# A nanobody against ribosomal protein L14E, swap by swap

The target is ribosomal protein L14E from Catonella: MELKSGMLAISKAGHDKGELYVISSVEGKFAFLINGKKYTKLHSKKKNLLHIQPIHIDYKDVIKNAGKQFKRENFNNEDVAFAIKLYKREMVADTGKETNV

The starting nanobody is: QVQLVESGGGSVQAGGSLRLSCAASGNVSRLFAMGWFRQGPGKEREGVASISRKFGSTYYTDSVKGRFTISQDNAKNTIYLQMNSLKPEDTAMYFCAGRRNPYGLSNEPEDYDYWGRGTQVTVSS

The site combines a target loop, Ile55 to Asp58, with helical surfaces carrying Asp61, Val62, Asn65, Tyr87, Glu90 and Met91. The binder's CDR2 lies across the loop and the Asp61 helix, CDR3 meets Tyr87, Met91 and the backbone of Ile55, and the framework approaches the target's N-terminus. Numbering is sequential along each chain, with no antibody scheme applied.

All structures and outcomes here are computed predictions, and binding has not been measured. Each step starts from the best design so far, which we call the template.

## CDR2 along the target's Ile57 loop

The first step makes two swaps in the binder, serine 52 to glycine and tyrosine 59 to leucine. Ser52 only grazes the target's Ile57, while Tyr59 rests against target Met1 and His56 and hydrogen bonds to the histidine. Predicted affinity decreases sharply, and no reliable pose emerges. Leucine cannot make that side-chain bond and glycine may loosen CDR2, but the two effects cannot be separated.

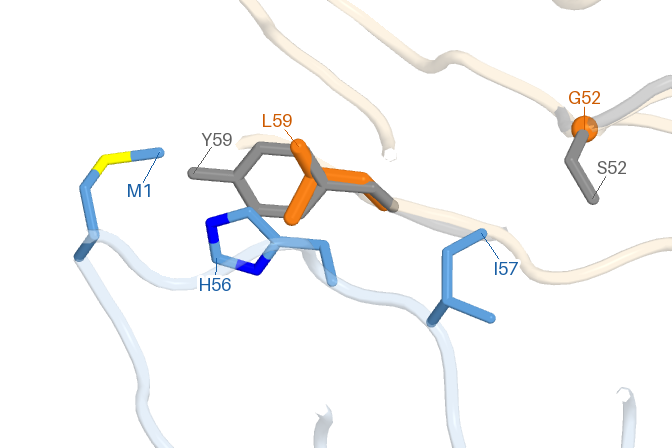
Tyrosine 59 to leucine and serine 52 to glycine are overlaid on the earlier pose, with old side chains gray, new ones orange, and target Met1, His56 and Ile57 blue. Here and below, any dashes link polar atoms that lie close in one sampled model; the description keeps to bonds found in a majority of the models.

Next comes serine 57 to arginine. The binder's serine sits against target Ile57 and hydrogen bonds to Asp61. There is a large decrease in predicted affinity, and the binder cannot be placed with confidence. Although the charge suits a nearby aspartate, arginine probably needs more room than this spot offers.

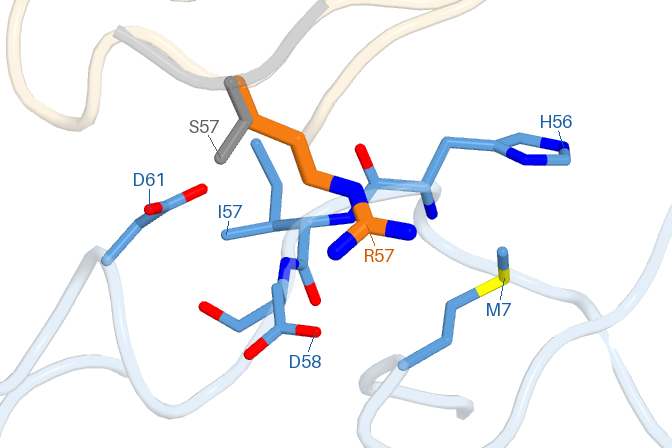
Serine 57 to arginine is overlaid on the earlier pose, near target His56, Ile57, Asp58 and Asp61.

## Around the target's Tyr87 and Glu90

Still on the starting template, we swap proline 102 to arginine in CDR3. The proline touches target Met91 and Asp94, and its backbone hydrogen bonds to Tyr87. Predicted affinity increases, and this becomes the template. Arg102 keeps the backbone bond and the Asp94 contact, leaves Met91, and forms a salt bridge with target Glu90, which the binder's Phe55 now touches too. The new charge pair is the likely source of the gain.

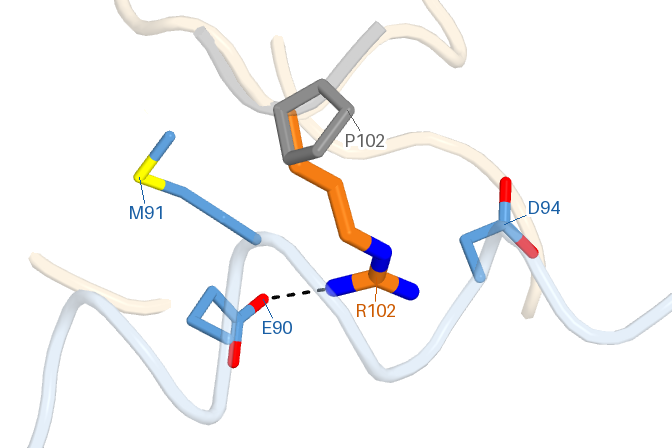
Proline 102 to arginine is shown with target Glu90, Met91 and Asp94.

The following step pairs phenylalanine 55 to leucine with arginine 102 to lysine. Phe55 nestles among target Asp61, Val62, Asn65, Tyr87 and Glu90, while Arg102 holds Tyr87 and Glu90. Predicted affinity decreases steeply, leaving no dependable pose. Lysine keeps the charge, so I suspect the loss of the aromatic ring, but neither swap is tested alone.

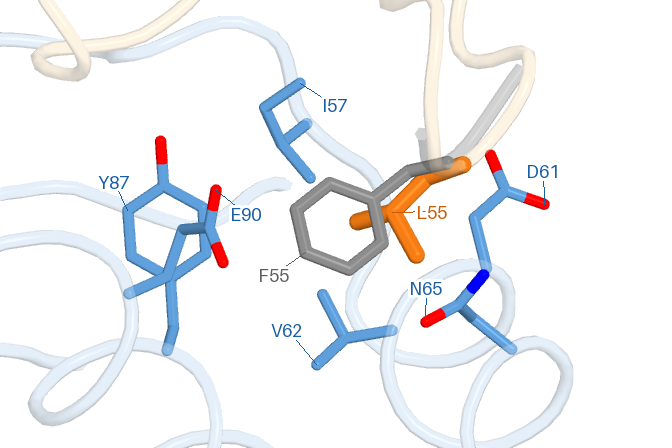
Phenylalanine 55 to leucine is overlaid on the earlier pose, among target Asp61, Val62, Asn65, Tyr87 and Glu90.

Then we try lysine 54 to glutamate. This CDR2 lysine lies against target Asn65, bonds to it through the backbone, and makes a salt bridge with Glu90. The result is a large decrease in predicted affinity, with the docking unresolved. Reversing the charge presumably turns attraction to Glu90 into repulsion.

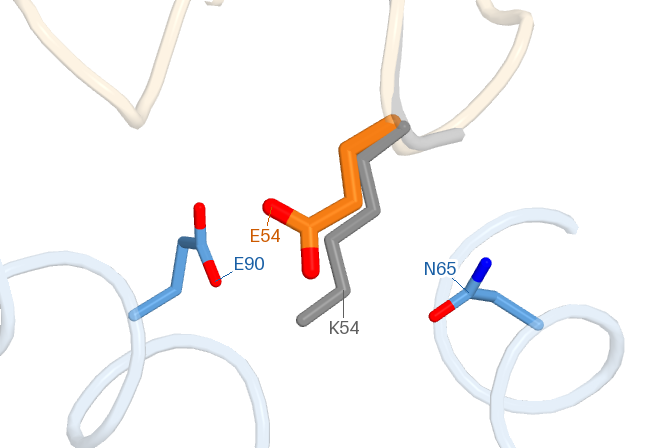
Lysine 54 to glutamate is overlaid on the earlier pose, beside target Asn65 and Glu90.

Arginine 102 to aspartate changes the binder's other salt-bridge partner for Glu90, whose backbone also bonds to Tyr87. Predicted affinity again decreases greatly, without a trustworthy pose. Since neutral proline is tolerated here, the missing bridge seems insufficient to explain it, and the acid is probably repelled by target Glu90 and Asp94.

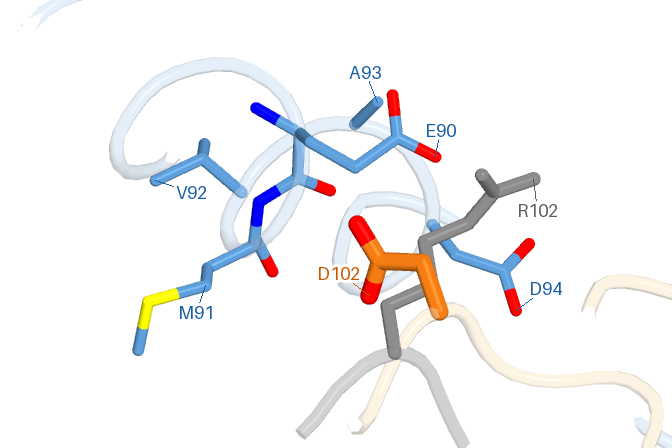
Arginine 102 to aspartate is overlaid on the earlier pose, along target Glu90 to Asp94.

Another step combines arginine 30 to alanine with glycine 104 to arginine. Arg30, in CDR1, just brushes target Asp94, and the backbone of Gly104 hydrogen bonds to target Tyr87. Predicted affinity decreases heavily, and the binder's placement becomes uncertain. Crowding where the glycine approaches Tyr87 is plausible, though the alanine may contribute.

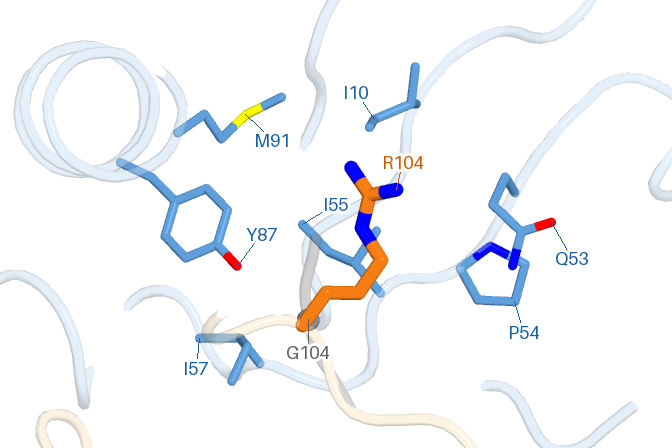
Glycine 104 to arginine is overlaid on the earlier pose, near target Ile10, Ile55, Ile57, Tyr87 and Met91.

## The CDR1 edge and the CDR2 turn

Arginine 30 to lysine alters only the binder residue that skims target Asp94. Predicted affinity is essentially unchanged, so the template keeps arginine. The lysine finds no lasting partner, which suggests that this glancing contact is worth little.

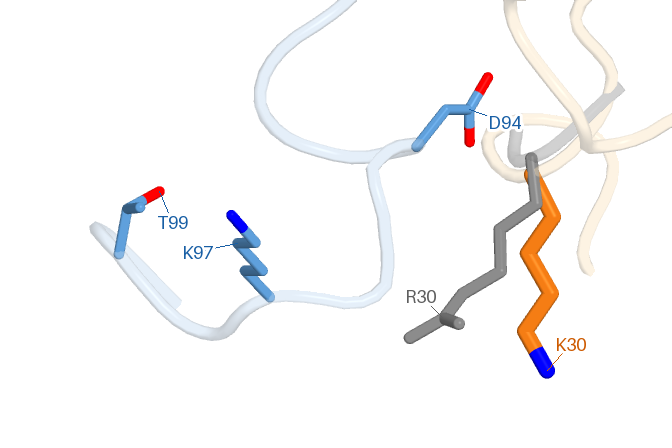
Arginine 30 to lysine is shown with target Asp94, Lys97 and Thr99.

Back in CDR2, we swap serine 57 to alanine. In this template the serine touches target Ile57 and hydrogen bonds to both Asp61 and the backbone of Asp58. Predicted affinity decreases sharply, and no convincing pose remains. Alanine removes just the hydroxyl, so small size is apparently not enough and those hydrogen bonds probably matter.

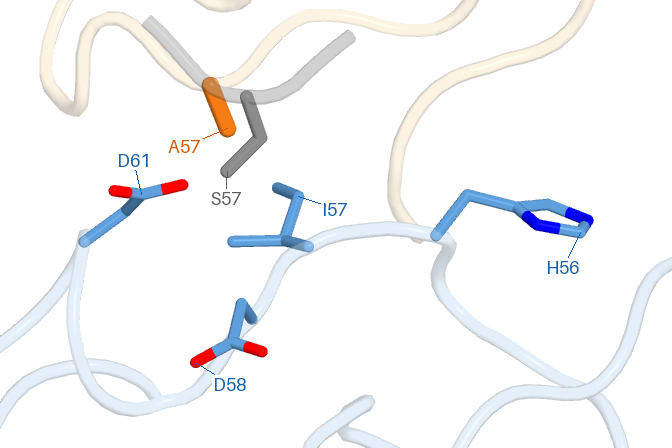
Serine 57 to alanine is shown with target His56, Ile57, Asp58 and Asp61.

Next door, glycine 56 to threonine adds a side chain where the binder hardly reaches target Asp61. Predicted affinity decreases. The threonine makes no stable contact, but the interface shifts around it. The binder's Lys54 gains packing against target Glu90, and Phe55 trades target Asp61 for Ile57. In CDR3, Gly104 loses its bond to target Tyr87 and Leu105 comes off target Ile57. A branched residue may distort a turn that suits glycine, reseating the binder.

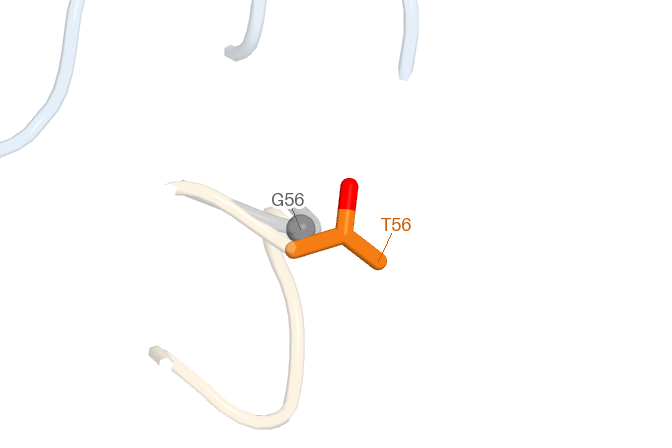
Glycine 56 to threonine is shown, with no target residue near enough to draw.

## CDR3 beside the target's Ile10

The next swap is tyrosine 103 to lysine, replacing a ring that leans on target Ile10 and Met91. Predicted affinity increases, and Lys103 joins Arg102 in the template. The lysine keeps Ile10, loses Met91 and forms no salt bridge, so the contacts do not explain the gain. Longer-range attraction to the target's acidic residues is one possibility.

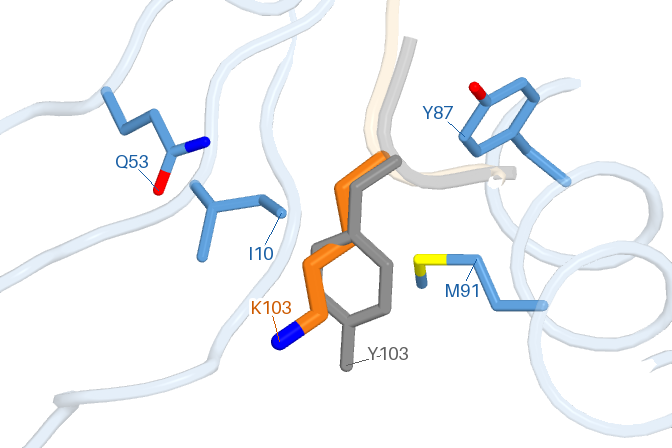
Tyrosine 103 to lysine is shown with target Ile10, Gln53, Tyr87 and Met91.

## The polar contacts of CDR2

We now make lysine 54 to arginine together with tyrosine 59 to leucine. Lys54 engages target Asn65 and Glu90, and Tyr59 here simply rests on target His56. The pair decreases predicted affinity. Both new residues keep their predecessors' contacts, salt bridge included, so the contacts reveal neither the cause nor which swap is responsible.

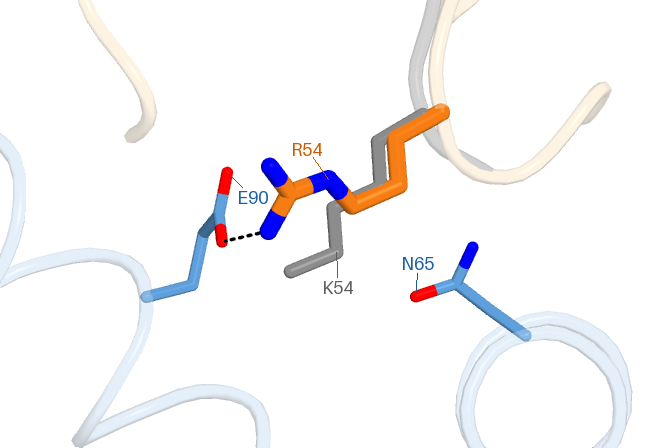
Lysine 54 to arginine is shown with target Asn65 and Glu90.

Serine 57 to asparagine puts an amide where the binder touches target Ile57 and bonds to Asp58 and Asp61. A large decrease in predicted affinity follows, with no secure pose. Asparagine can hydrogen bond, but it is probably too long to reproduce the serine's geometry.

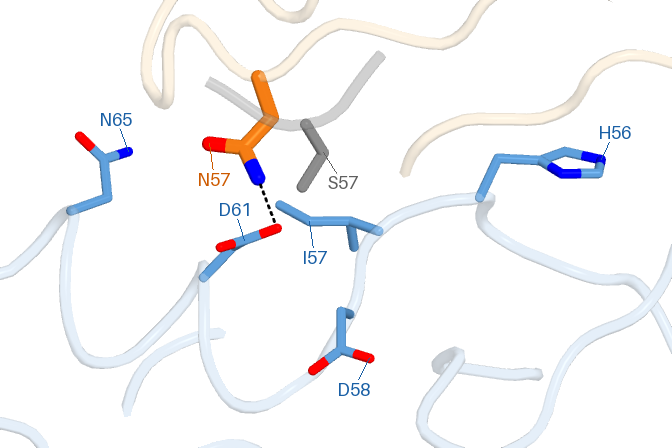
Serine 57 to asparagine is shown with target Ile57, Asp58, Asp61 and Asn65.

Serine 57 to proline places a rigid ring against those same target residues. Predicted affinity decreases steeply here too, and the complex is poorly defined. Proline lacks both the hydroxyl and a backbone NH, and may bend the turn. Taken with arginine, alanine and asparagine, it suggests that this position needs to be both small and able to hydrogen bond.

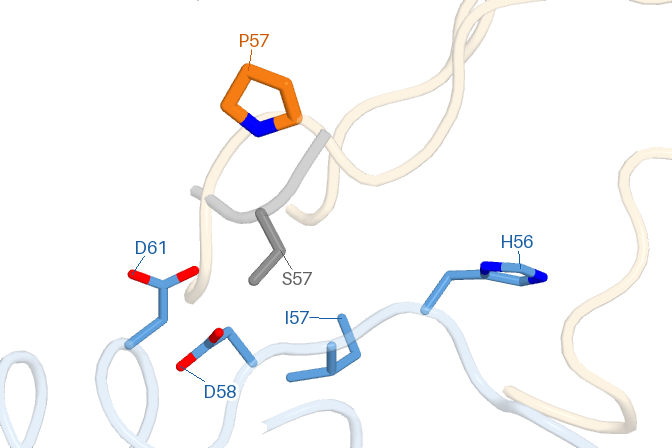
Serine 57 to proline is overlaid on the earlier pose, near target His56, Ile57, Asp58 and Asp61.

## Toward the target's C-terminal tail

This step joins arginine 30 to proline with asparagine 107 to leucine. Arg30 now lightly touches target Glu98 and Thr99, while Asn107, in CDR3, has no persistent target contact. Predicted affinity increases, and both swaps enter the template. Pro30 only grazes target Thr95, and Leu107 still has no steady partner. Elsewhere, the binder's Asp62 no longer sits close to the like-charged target Glu2. That relief, or better-organized loops, could help, but neither swap can be credited alone.

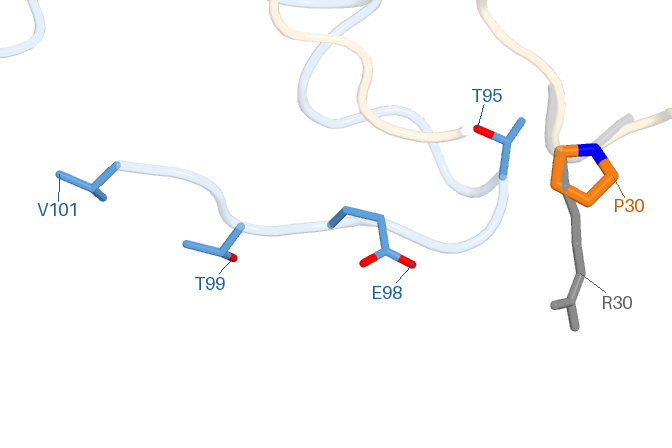
Arginine 30 to proline is shown with target Thr95, Glu98, Thr99 and Val101.

Then comes arginine 100 to glutamate, at a CDR3 residue that forms a salt bridge with target Glu98. Predicted affinity decreases, and the template stands. Glu100 holds no steady contact, the binder's Lys103 leaves target Ile10, and its Asp62 is again near target Glu2. Losing the bridge and facing acid with acid likely unsettles the pose.

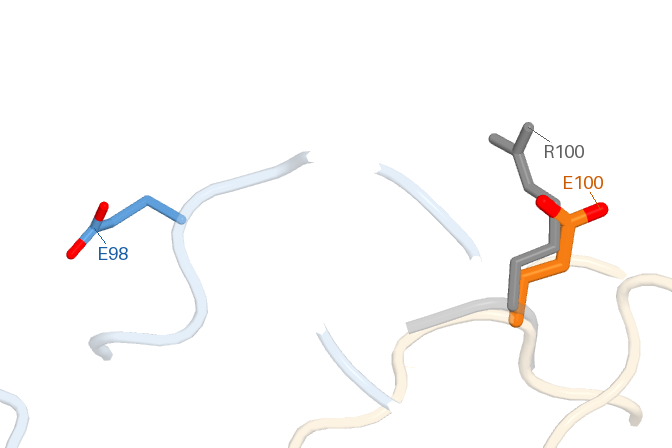
Arginine 100 to glutamate is shown with target Glu98.

## The interface as a whole

The best design carries arginine 30 to proline, proline 102 to arginine, tyrosine 103 to lysine and asparagine 107 to leucine. Its predicted affinity is far above that of the start, although the modelled interface is only moderately confident.

Its sequence is: QVQLVESGGGSVQAGGSLRLSCAASGNVSPLFAMGWFRQGPGKEREGVASISRKFGSTYYTDSVKGRFTISQDNAKNTIYLQMNSLKPEDTAMYFCAGRRNRKGLSLEPEDYDYWGRGTQVTVSS

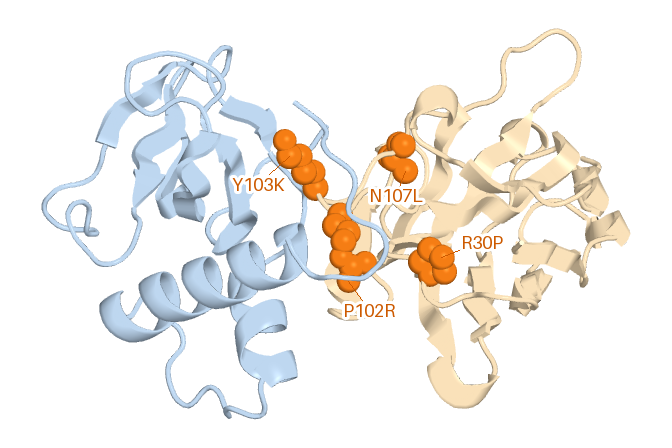
The final complex has the target in pale blue and the binder in pale orange, with side chains that differ from the start as orange spheres.

The predictions favor a closely fitted CDR2, with serine at 57 bonding to target Asp58 and Asp61, glycine at 56, and probably an aromatic ring at 55 against target Val62 and Tyr87. Around it, the binder's Phe32 covers target Ile57 and Tyr87, and its Tyr59 covers Met1 and His56. CDR3 adds backbone hydrogen bonds from 102 and 104 to target Tyr87, and from 105 to target Ile55.

They also favor positive side chains facing the target's acids: Lys54 and Arg102 at Glu90, and Arg100 at Glu98. Lysine is preferred to tyrosine at 103, while Pro30 and Leu107 are supported only as a pair. The changes to avoid in the binder are acids at 54, 100 or 102, replacing Ser57, and added bulk at Gly56 or, less certainly, Gly104.